# Substitutions in a minibinder against a methyltransferase type 12 domain-containing protein

A tyrosine on a strand with backbone available for pairing marked the site on this target, a methyltransferase type 12 domain-containing protein. Glutamates lay along the strand, with a helix and loop beside it.

The target sequence, possibly one domain of the protein: MSLSNTSASKLLVENLSLLKNLSYDNGALDLACGAGRNGLLLASDNIPVTFADCNGAKLAILAGELRSRRLDGVCWQVDLEATGRDPLEHKRFDLILVFNYLHRPLMASIRQALRPGGLIMYETFTTHQLEFGKPTNPNYLLRPGELLGSFNEWEVELYFEGERQPTQKERRCAKASLIARKPKQE

The starting minibinder, 70 residues long: MASEDDLEIRTVEISYRGKRGSTKEFFRIYNLVAKKMGQPPLSVELTVEDSDPEYVTHILRLRFKVPKKK

Structure prediction before any mutation:
């Protein structure tokens, strides 16, 4: 697939070489994956991907796409916001993708599920998004500096926060983006 | 409010060496520059250069929308 013909996030496409340098003994997680656009790009490069989402209908469509394209992937229907149990308990990943999703109670579980030396790629809207449109619910909007602070002492490869100029694919918006490596023990 | 025709984008770029992963210096520099500019930035970007596993060069770019100079 070419860069000009993919629906995957620009952040993912532009940093794919960094992600391909990881060892994938545990695989990647596309968290709250929706239609799985980002995870499908990884699967196209032979990275083992778990696609996690609460929407069973979207996962069924995604499973059909994986079969028709002869790609490996695991669809995992899960309520990531259920109380009482850590939904990522006993899960371990080399890479976690989080796009356009924020559930603050899950943040510690996300950090825990990533292996030491693994990468997080996280991008979603900030409170400045209120100038441009949806989402408008503060529970879905990162506060200034919050994303970077949520991964304090992790090894930052890239951090961006602020207004994004419109493109052919994206209206003007306000987002924070982070690529960070979980510190190795020792 | 000034129109976009009266404004330009000004970028402040600061390089510093520091431990990979520390955010304290980032927030200190961010706050200092925003105070000096008298406004929060429109955007901030942090990247790293260097192959040194412990201490890296951080490149911090802050963008501001400011009145055009006469």
């Amino acid at each position: 697939m070419s860069l000009s013909n993919t629906s995957a996030s620009k952040l993912l496409v532009e940093n794919l070489s960094l992600l391909k340098n990881l060892s994938y003994d545990n695989g990647a997680l596309d968290l709250a994956c929706g239609a799985g656009r980002n995870g499908l790009l990884l699967a196209s490069d032979n990275i083992p991907v778990t696609f996690a989402d609460c929407n069973g209908a979207k996962l069924a469509i995604l499973a059909g796409e994986l079969r028709s394209r002869r790609l490996d992937g695991v669809c995992w229907q899960v309520d990531l916001e259920a109380t009482g149990r850590d939904p990522l308990e006993h899960k371990r990943f080399d890479l976690i993708l989080v796009f356009n999703y924020l559930h603050r109670p899950l943040m510690a579980s996300i950090r825990q599920a990533l292996r030491p030396g693994g990468l997080i790629m996280y991008e979603t809207f900030t409170t400045h998004q209120l100038e441009f449109g949806k989402p408008t619910n503060p529970n879905y909007l990162l506060r200034p500096g919050e994303l970077l602070g949520s991964f304090n002492e992790w090894e930052v490869e890239l951090y961006f926060e602020g207004e994004r100029q419109p493109t052919q694919k994206e209206r003007r918006c306000a987002k924070a983006s982070l690529i960070a490596r979980k510190p190795k023990q020792e | 409010m000034a129109s976009e025709d009266d404004l330009e984008i000004r970028t402040v770029e600061i390089s510093y060496r520091g431990k990979r992963g520390s955010t304290k210096e980032f927030f200190r520099i961010y706050n200092l520059v925003a105070k000096k500019m008298g406004q929060p930035p429109l955007s901030v970007e942090l990247t790293v250069e260097d192959s040194d596993p412990e201490y890296v060069t951080h490149i911090l770019r802050l963008r501001f929308k400011v009145p055009k100079k006469k």

All structures and outcomes here were computed, and none was tested experimentally.

At the start, Leu42, Val44 and Leu46 in the binder's second strand made backbone hydrogen bonds with target Glu163, Glu161 and that tyrosine, Tyr159, respectively. Thr23, Phe26 and Phe27 in the binder's first helix gathered around target Leu148, while binder Arg20 formed a salt bridge with target Glu157. Each design was made from the incumbent, the best design so far.

## Serine in place of Leu46

With serine in place of Leu46, the design was predicted to bind tighter than the starting binder. Ser46 kept the backbone pairing and packing with target Tyr159 and added a hydrogen bond to its backbone, suggesting that a small hydroxyl suited this strand edge. The pose also shifted, and binder Gly21 exchanged its backbone partner, target Glu153, for Val156, so the gain may not have been purely local. Ser46 was carried forward.

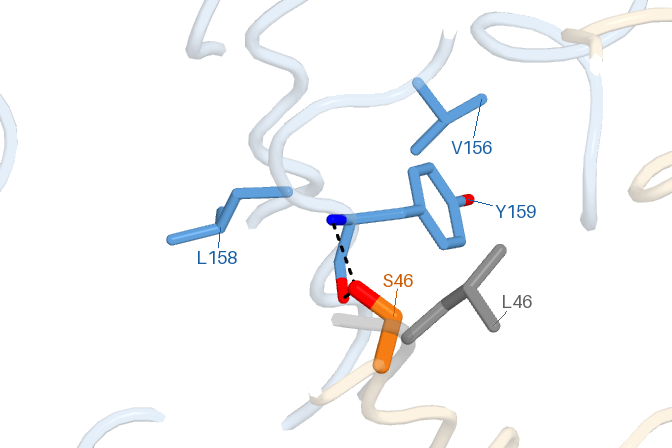
Serine in place of Leu46, with the old side chain gray, the new one orange, and target Val156, Leu158 and Tyr159 blue. Dashes in these pictures mark polar contacts in a single prediction; only those that persist from model to model count as bonds in the text.

## Glutamate in place of Arg20, alanine in place of Ser22

Glutamate in place of Arg20 and alanine in place of Ser22 brought a steep decline in predicted affinity. The binder's loop lost its salt bridge to target Glu157 and Ser22's contact with target Glu153, and the pose moved. Glu20 sat near target Glu155, making repulsion a likely contributor, though neither substitution was tested alone.

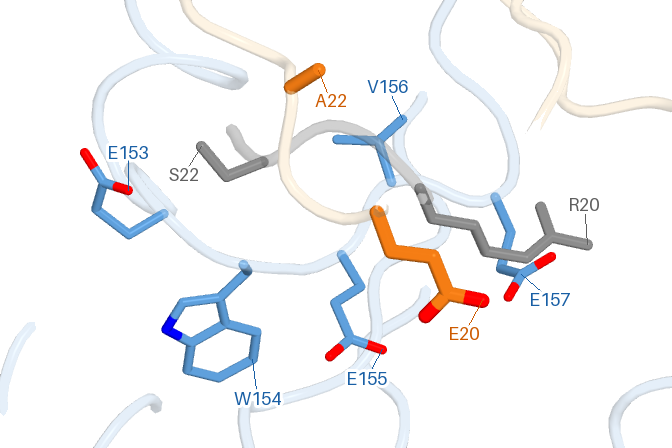
Glutamate in place of Arg20 and alanine in place of Ser22, beside target Glu153 through Glu157.

## Asparagine in place of Thr23

The design with asparagine in place of Thr23 was modelled as a far weaker binder than the incumbent. Threonine had nestled among target Leu148, Phe151, Trp154, Val156 and Leu178, hydrogen-bonding to the backbone of Phe151, Asn152 and Trp154. Asparagine engaged only Leu148, probably because its amide could not reproduce threonine's compact pairing of hydroxyl and methyl.

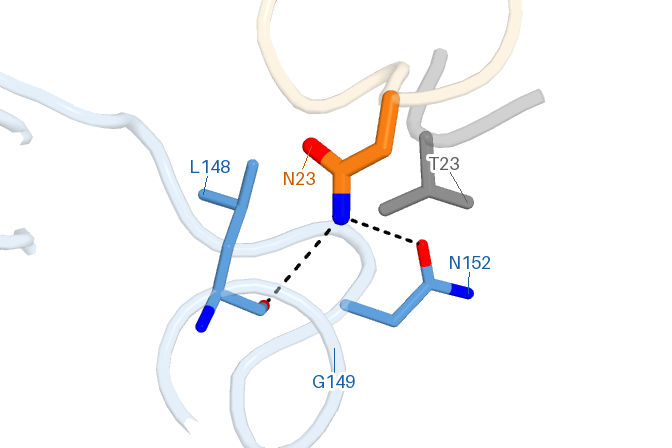
Asparagine in place of Thr23 near target Leu148, Gly149 and Asn152, with the old binder overlaid on the new pose.

## Glutamine in place of Glu45

With glutamine in place of Glu45, the binder was expected to bind about as well as the incumbent. Both side chains rested against target Phe160, suggesting that this strand position did not need a charge. The incumbent stayed.

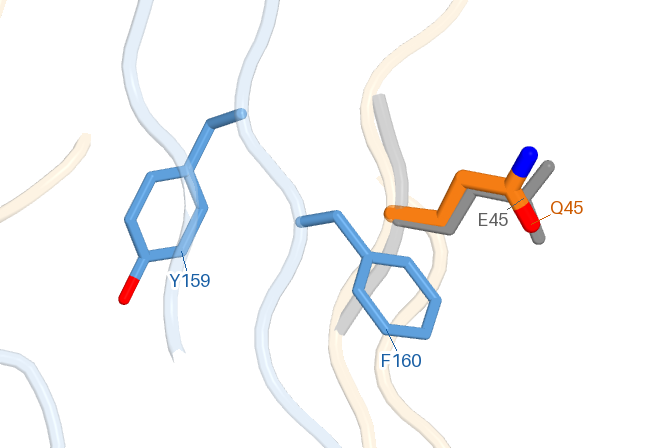
Glutamine in place of Glu45, beside target Tyr159 and Phe160.

## Proline in place of Leu42, glycine in place of Glu45

Predicted binding with proline in place of Leu42 and glycine in place of Glu45 worsened sharply, and no reliable pose emerged. Leu42 had only grazed target His128, Glu161 and Gly162, while Glu45 had met target Phe160. Proline lacks a backbone hydrogen-bond donor and glycine adds flexibility, so either could have unsettled the pairing strand.

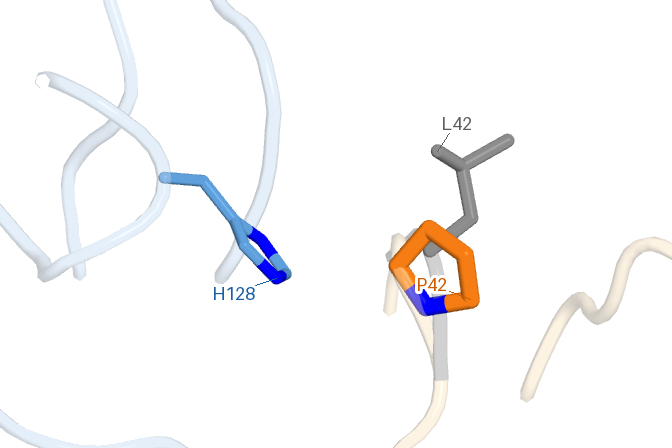
Proline in place of Leu42, near target His128.

## Isoleucine in place of Arg20, proline in place of Glu45

Against the incumbent, the design with isoleucine in place of Arg20 and proline in place of Glu45 was predicted to bind far more weakly. It could not be placed on the target with confidence. Removing the charge that paired with target Glu157 and putting proline into the strand were both plausible causes.

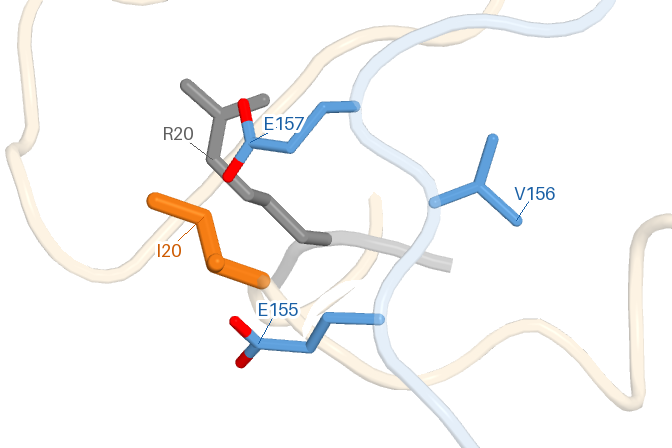
Isoleucine in place of Arg20 near target Glu155, Val156 and Glu157, with the variant overlaid on the earlier pose.

## Methionine in place of Phe26

Methionine in place of Phe26 lowered computed affinity. This helix position still touched target Leu148 and Val156, but binder Arg20, Ser22 and Thr23 lost contacts with target Glu155, Glu153 and Asn152, respectively. The rigid ring may have seated the helix and adjoining loop better than a flexible chain did.

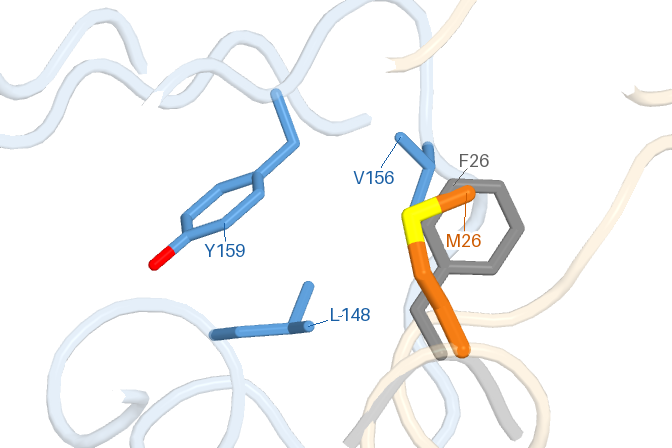
Methionine in place of Phe26, among target Leu148, Val156 and Tyr159.

## Lysine in place of Arg20, isoleucine in place of Thr23

The design with lysine in place of Arg20 and isoleucine in place of Thr23 was a much weaker predicted binder. Isoleucine occupied much the same pocket and kept the backbone pairing with target Trp154, but had no hydroxyl to offer the target's loop. Lysine, although positive, lost the salt bridge to target Glu157. Either loss could have mattered.

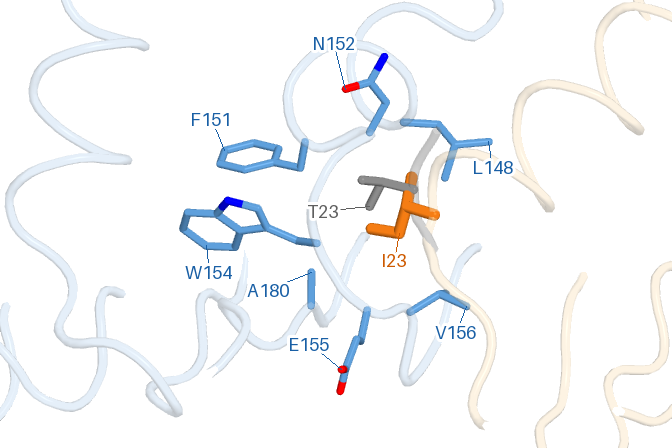
Isoleucine in place of Thr23, among target Leu148, Phe151, Asn152, Trp154 and Val156.

## Aspartate in place of Glu45

With aspartate in place of Glu45, the binder was expected to hold the target about equally well. The shorter acid still reached target Phe160, and the loss of packing between binder Ser46 and target Tyr159 had no evident cost. Glu45 was retained.

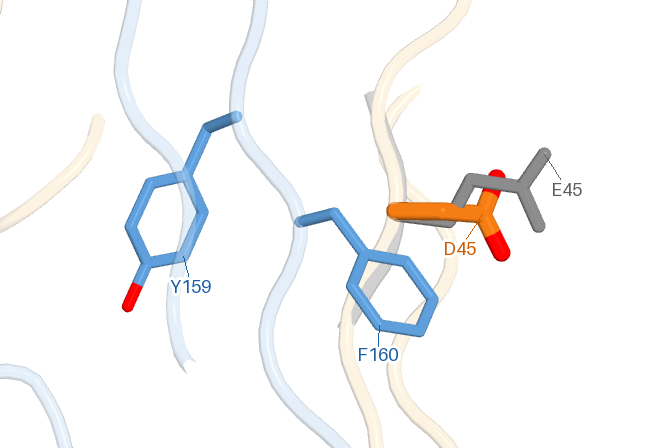
Aspartate in place of Glu45, beside target Tyr159 and Phe160.

## Asparagine in place of both Ser22 and Phe27

Modelled binding with asparagine in place of both Ser22 and Phe27 worsened greatly. Ser22 had touched target Glu153, and Phe27 had covered target Gly145, Leu148 and Gly149, but neither asparagine made steady contact. A small amide seemed a poor cover for that nonpolar patch, although the two effects were not separated.

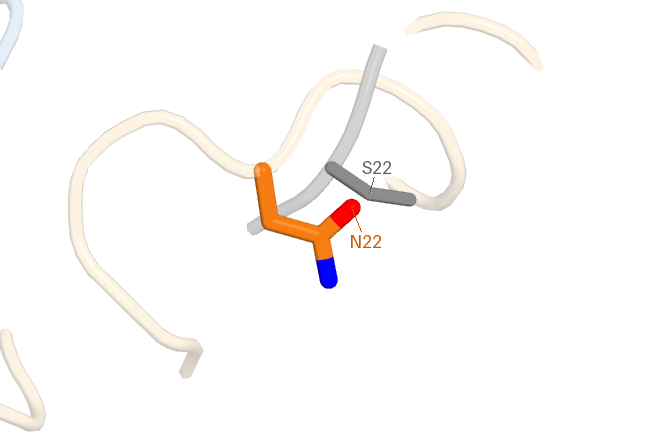
Asparagine in place of Ser22, with the old binder overlaid on the new pose and no target residue close enough to draw.

## Isoleucine in place of Val44

Compared with the incumbent, the design with isoleucine in place of Val44 was predicted to bind far more weakly. This strand position kept its packing with target Tyr159 and its backbone bond to Glu161, and added packing on Glu161, so local contacts did not explain the drop. Elsewhere, binder Thr23, Lys24 and Tyr30 lost contacts with target Leu178, Asn152 and Gly145, hinting that the extra bulk disturbed the helix's seating.

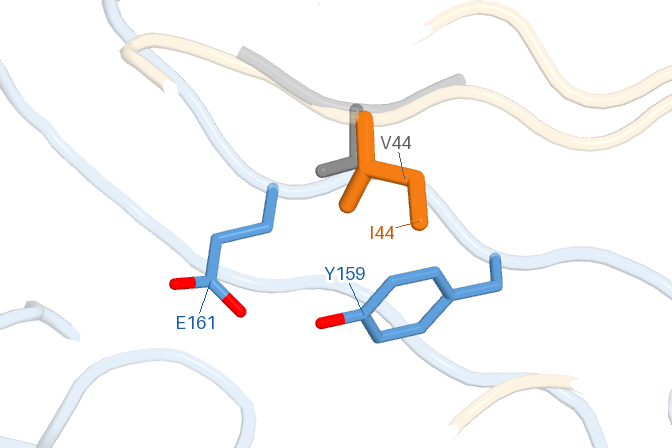
Isoleucine in place of Val44, beside target Tyr159 and Glu161.

## Threonine in place of Phe27

Threonine in place of Phe27 caused a large decline in computed affinity. It only brushed target Leu148 and Gly149 and no longer reached Gly145, while binder Thr23 lost its contact with target Leu178. This lone substitution suggested that the shallow, glycine-lined patch needed a broad side chain.

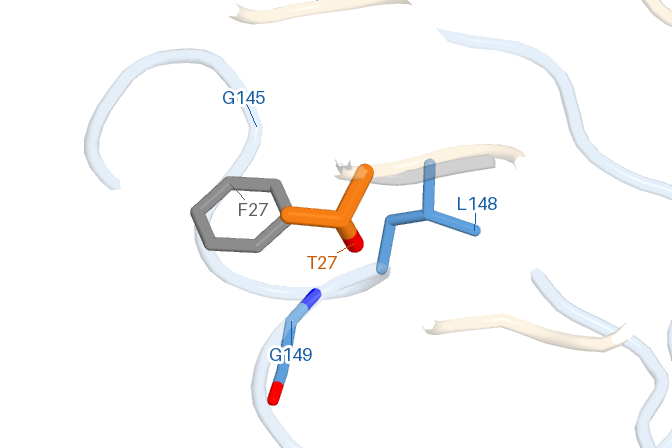
Threonine in place of Phe27, facing target Gly145, Leu148 and Gly149.

## Phenylalanine in place of Thr23, leucine in place of Phe26

The design with phenylalanine in place of Thr23 and leucine in place of Phe26 was modelled as a weaker binder than the incumbent. Leu26 still met target Leu148 and Val156, but Phe23, probably too large for the pocket, merely skimmed target Glu155 and Val156. The contacts did not explain why this cost less than asparagine at position 23.

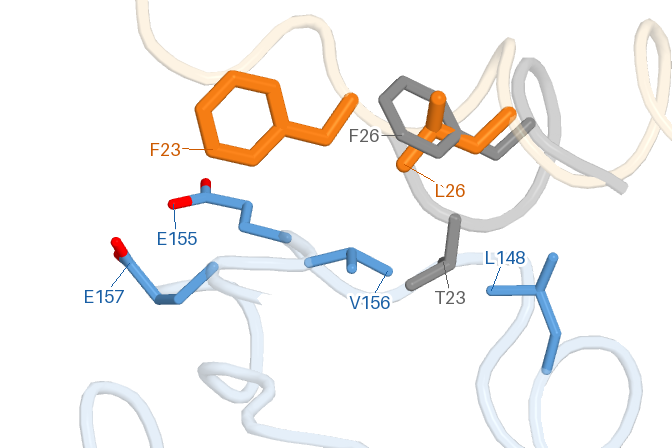
Phenylalanine in place of Thr23 and leucine in place of Phe26 near target Leu148 and Glu155 through Glu157, with the old binder overlaid on the new pose.

## Tyrosine in place of Phe27, asparagine in place of Ser43

With tyrosine in place of Phe27 and asparagine in place of Ser43, the binder was expected to bind better. Tyrosine kept an aromatic face over target Gly145, Leu148 and Gly149, while Asn43, like serine before it, scarcely reached target Glu161 and Gly162 from the second strand. His58, in the binder's third strand, gained contact with target Val156. Neither substitution could be credited alone, and both were carried forward.

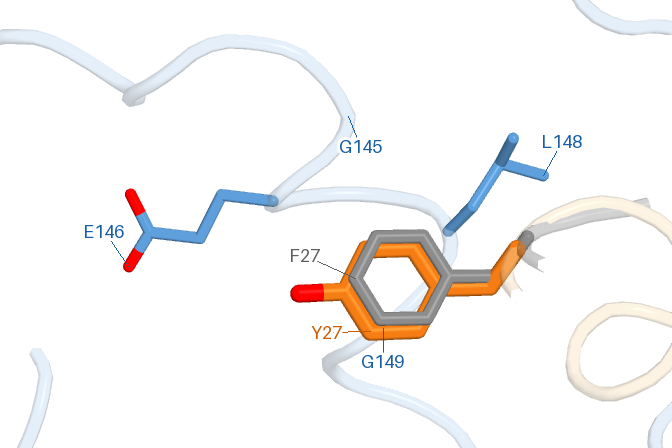
Tyrosine in place of Phe27, facing target Gly145, Glu146, Leu148 and Gly149.

## Serine in place of Asn43, arginine in place of His58

Predicted binding with serine in place of Asn43 and arginine in place of His58 fell far below the incumbent's. Position 43 remained peripheral. Arg58 traded packing on target Val156 for a hydrogen bond to its backbone and a salt bridge with target Glu155. Meanwhile, binder Gly21 lost its pairing with Val156, and Arg20 its packing on target Glu157. The new arginine may have crowded the binder's loop, though the reversion could also have contributed.

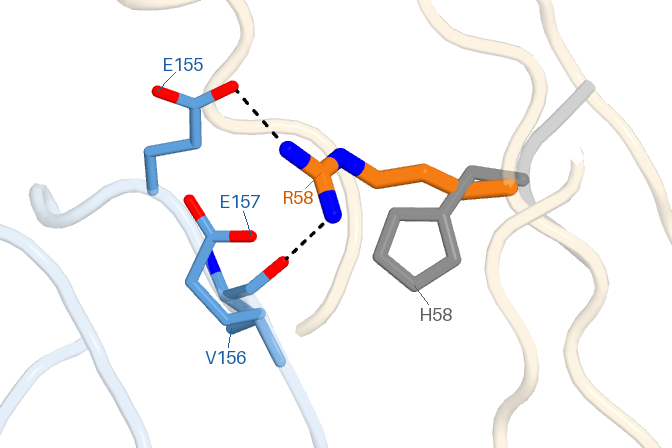
Arginine in place of His58, beside target Glu155, Val156 and Glu157.

## What the target wanted from a binder

The best design carried serine in place of Leu46, tyrosine in place of Phe27 and asparagine in place of Ser43. It was predicted to bind far better than the start, with a confidently modelled interface.

Its sequence: MASEDDLEIRTVEISYRGKRGSTKEFYRIYNLVAKKMGQPPLNVESTVEDSDPEYVTHILRLRFKVPKKK

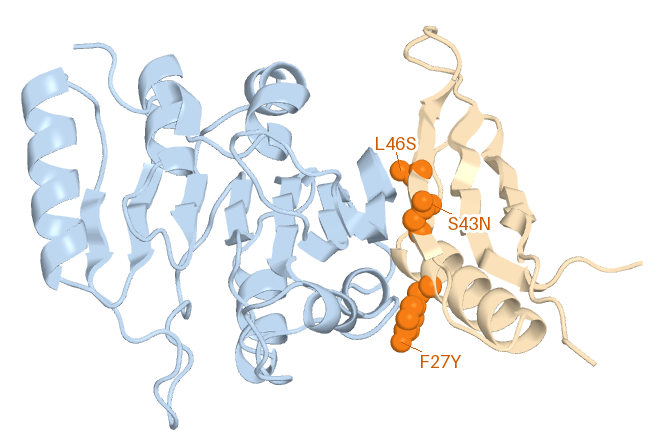
The whole complex, with the target pale blue, the binder pale orange and side chains that differ from the start as orange spheres.

The predictions favored a binder that gripped with both a helix and a strand. On the helix, they preferred threonine at 23 to bond with the target's loop backbone, phenylalanine at 26 against target Leu148 and Val156, and an aromatic ring at 27 over the target's glycines. On the strand, they preferred valine at 44 and serine at 46, paired with target Glu161 and Tyr159, while position 45 accepted glutamate, glutamine or aspartate.

Smaller polar residues at binder position 27 and extra bulk at 44 were disfavored. On the evidence of paired substitutions only, the predictions also favored keeping binder Arg20 beside target Glu155 and Glu157, and avoiding arginine at 58 and proline or glycine in the pairing strand.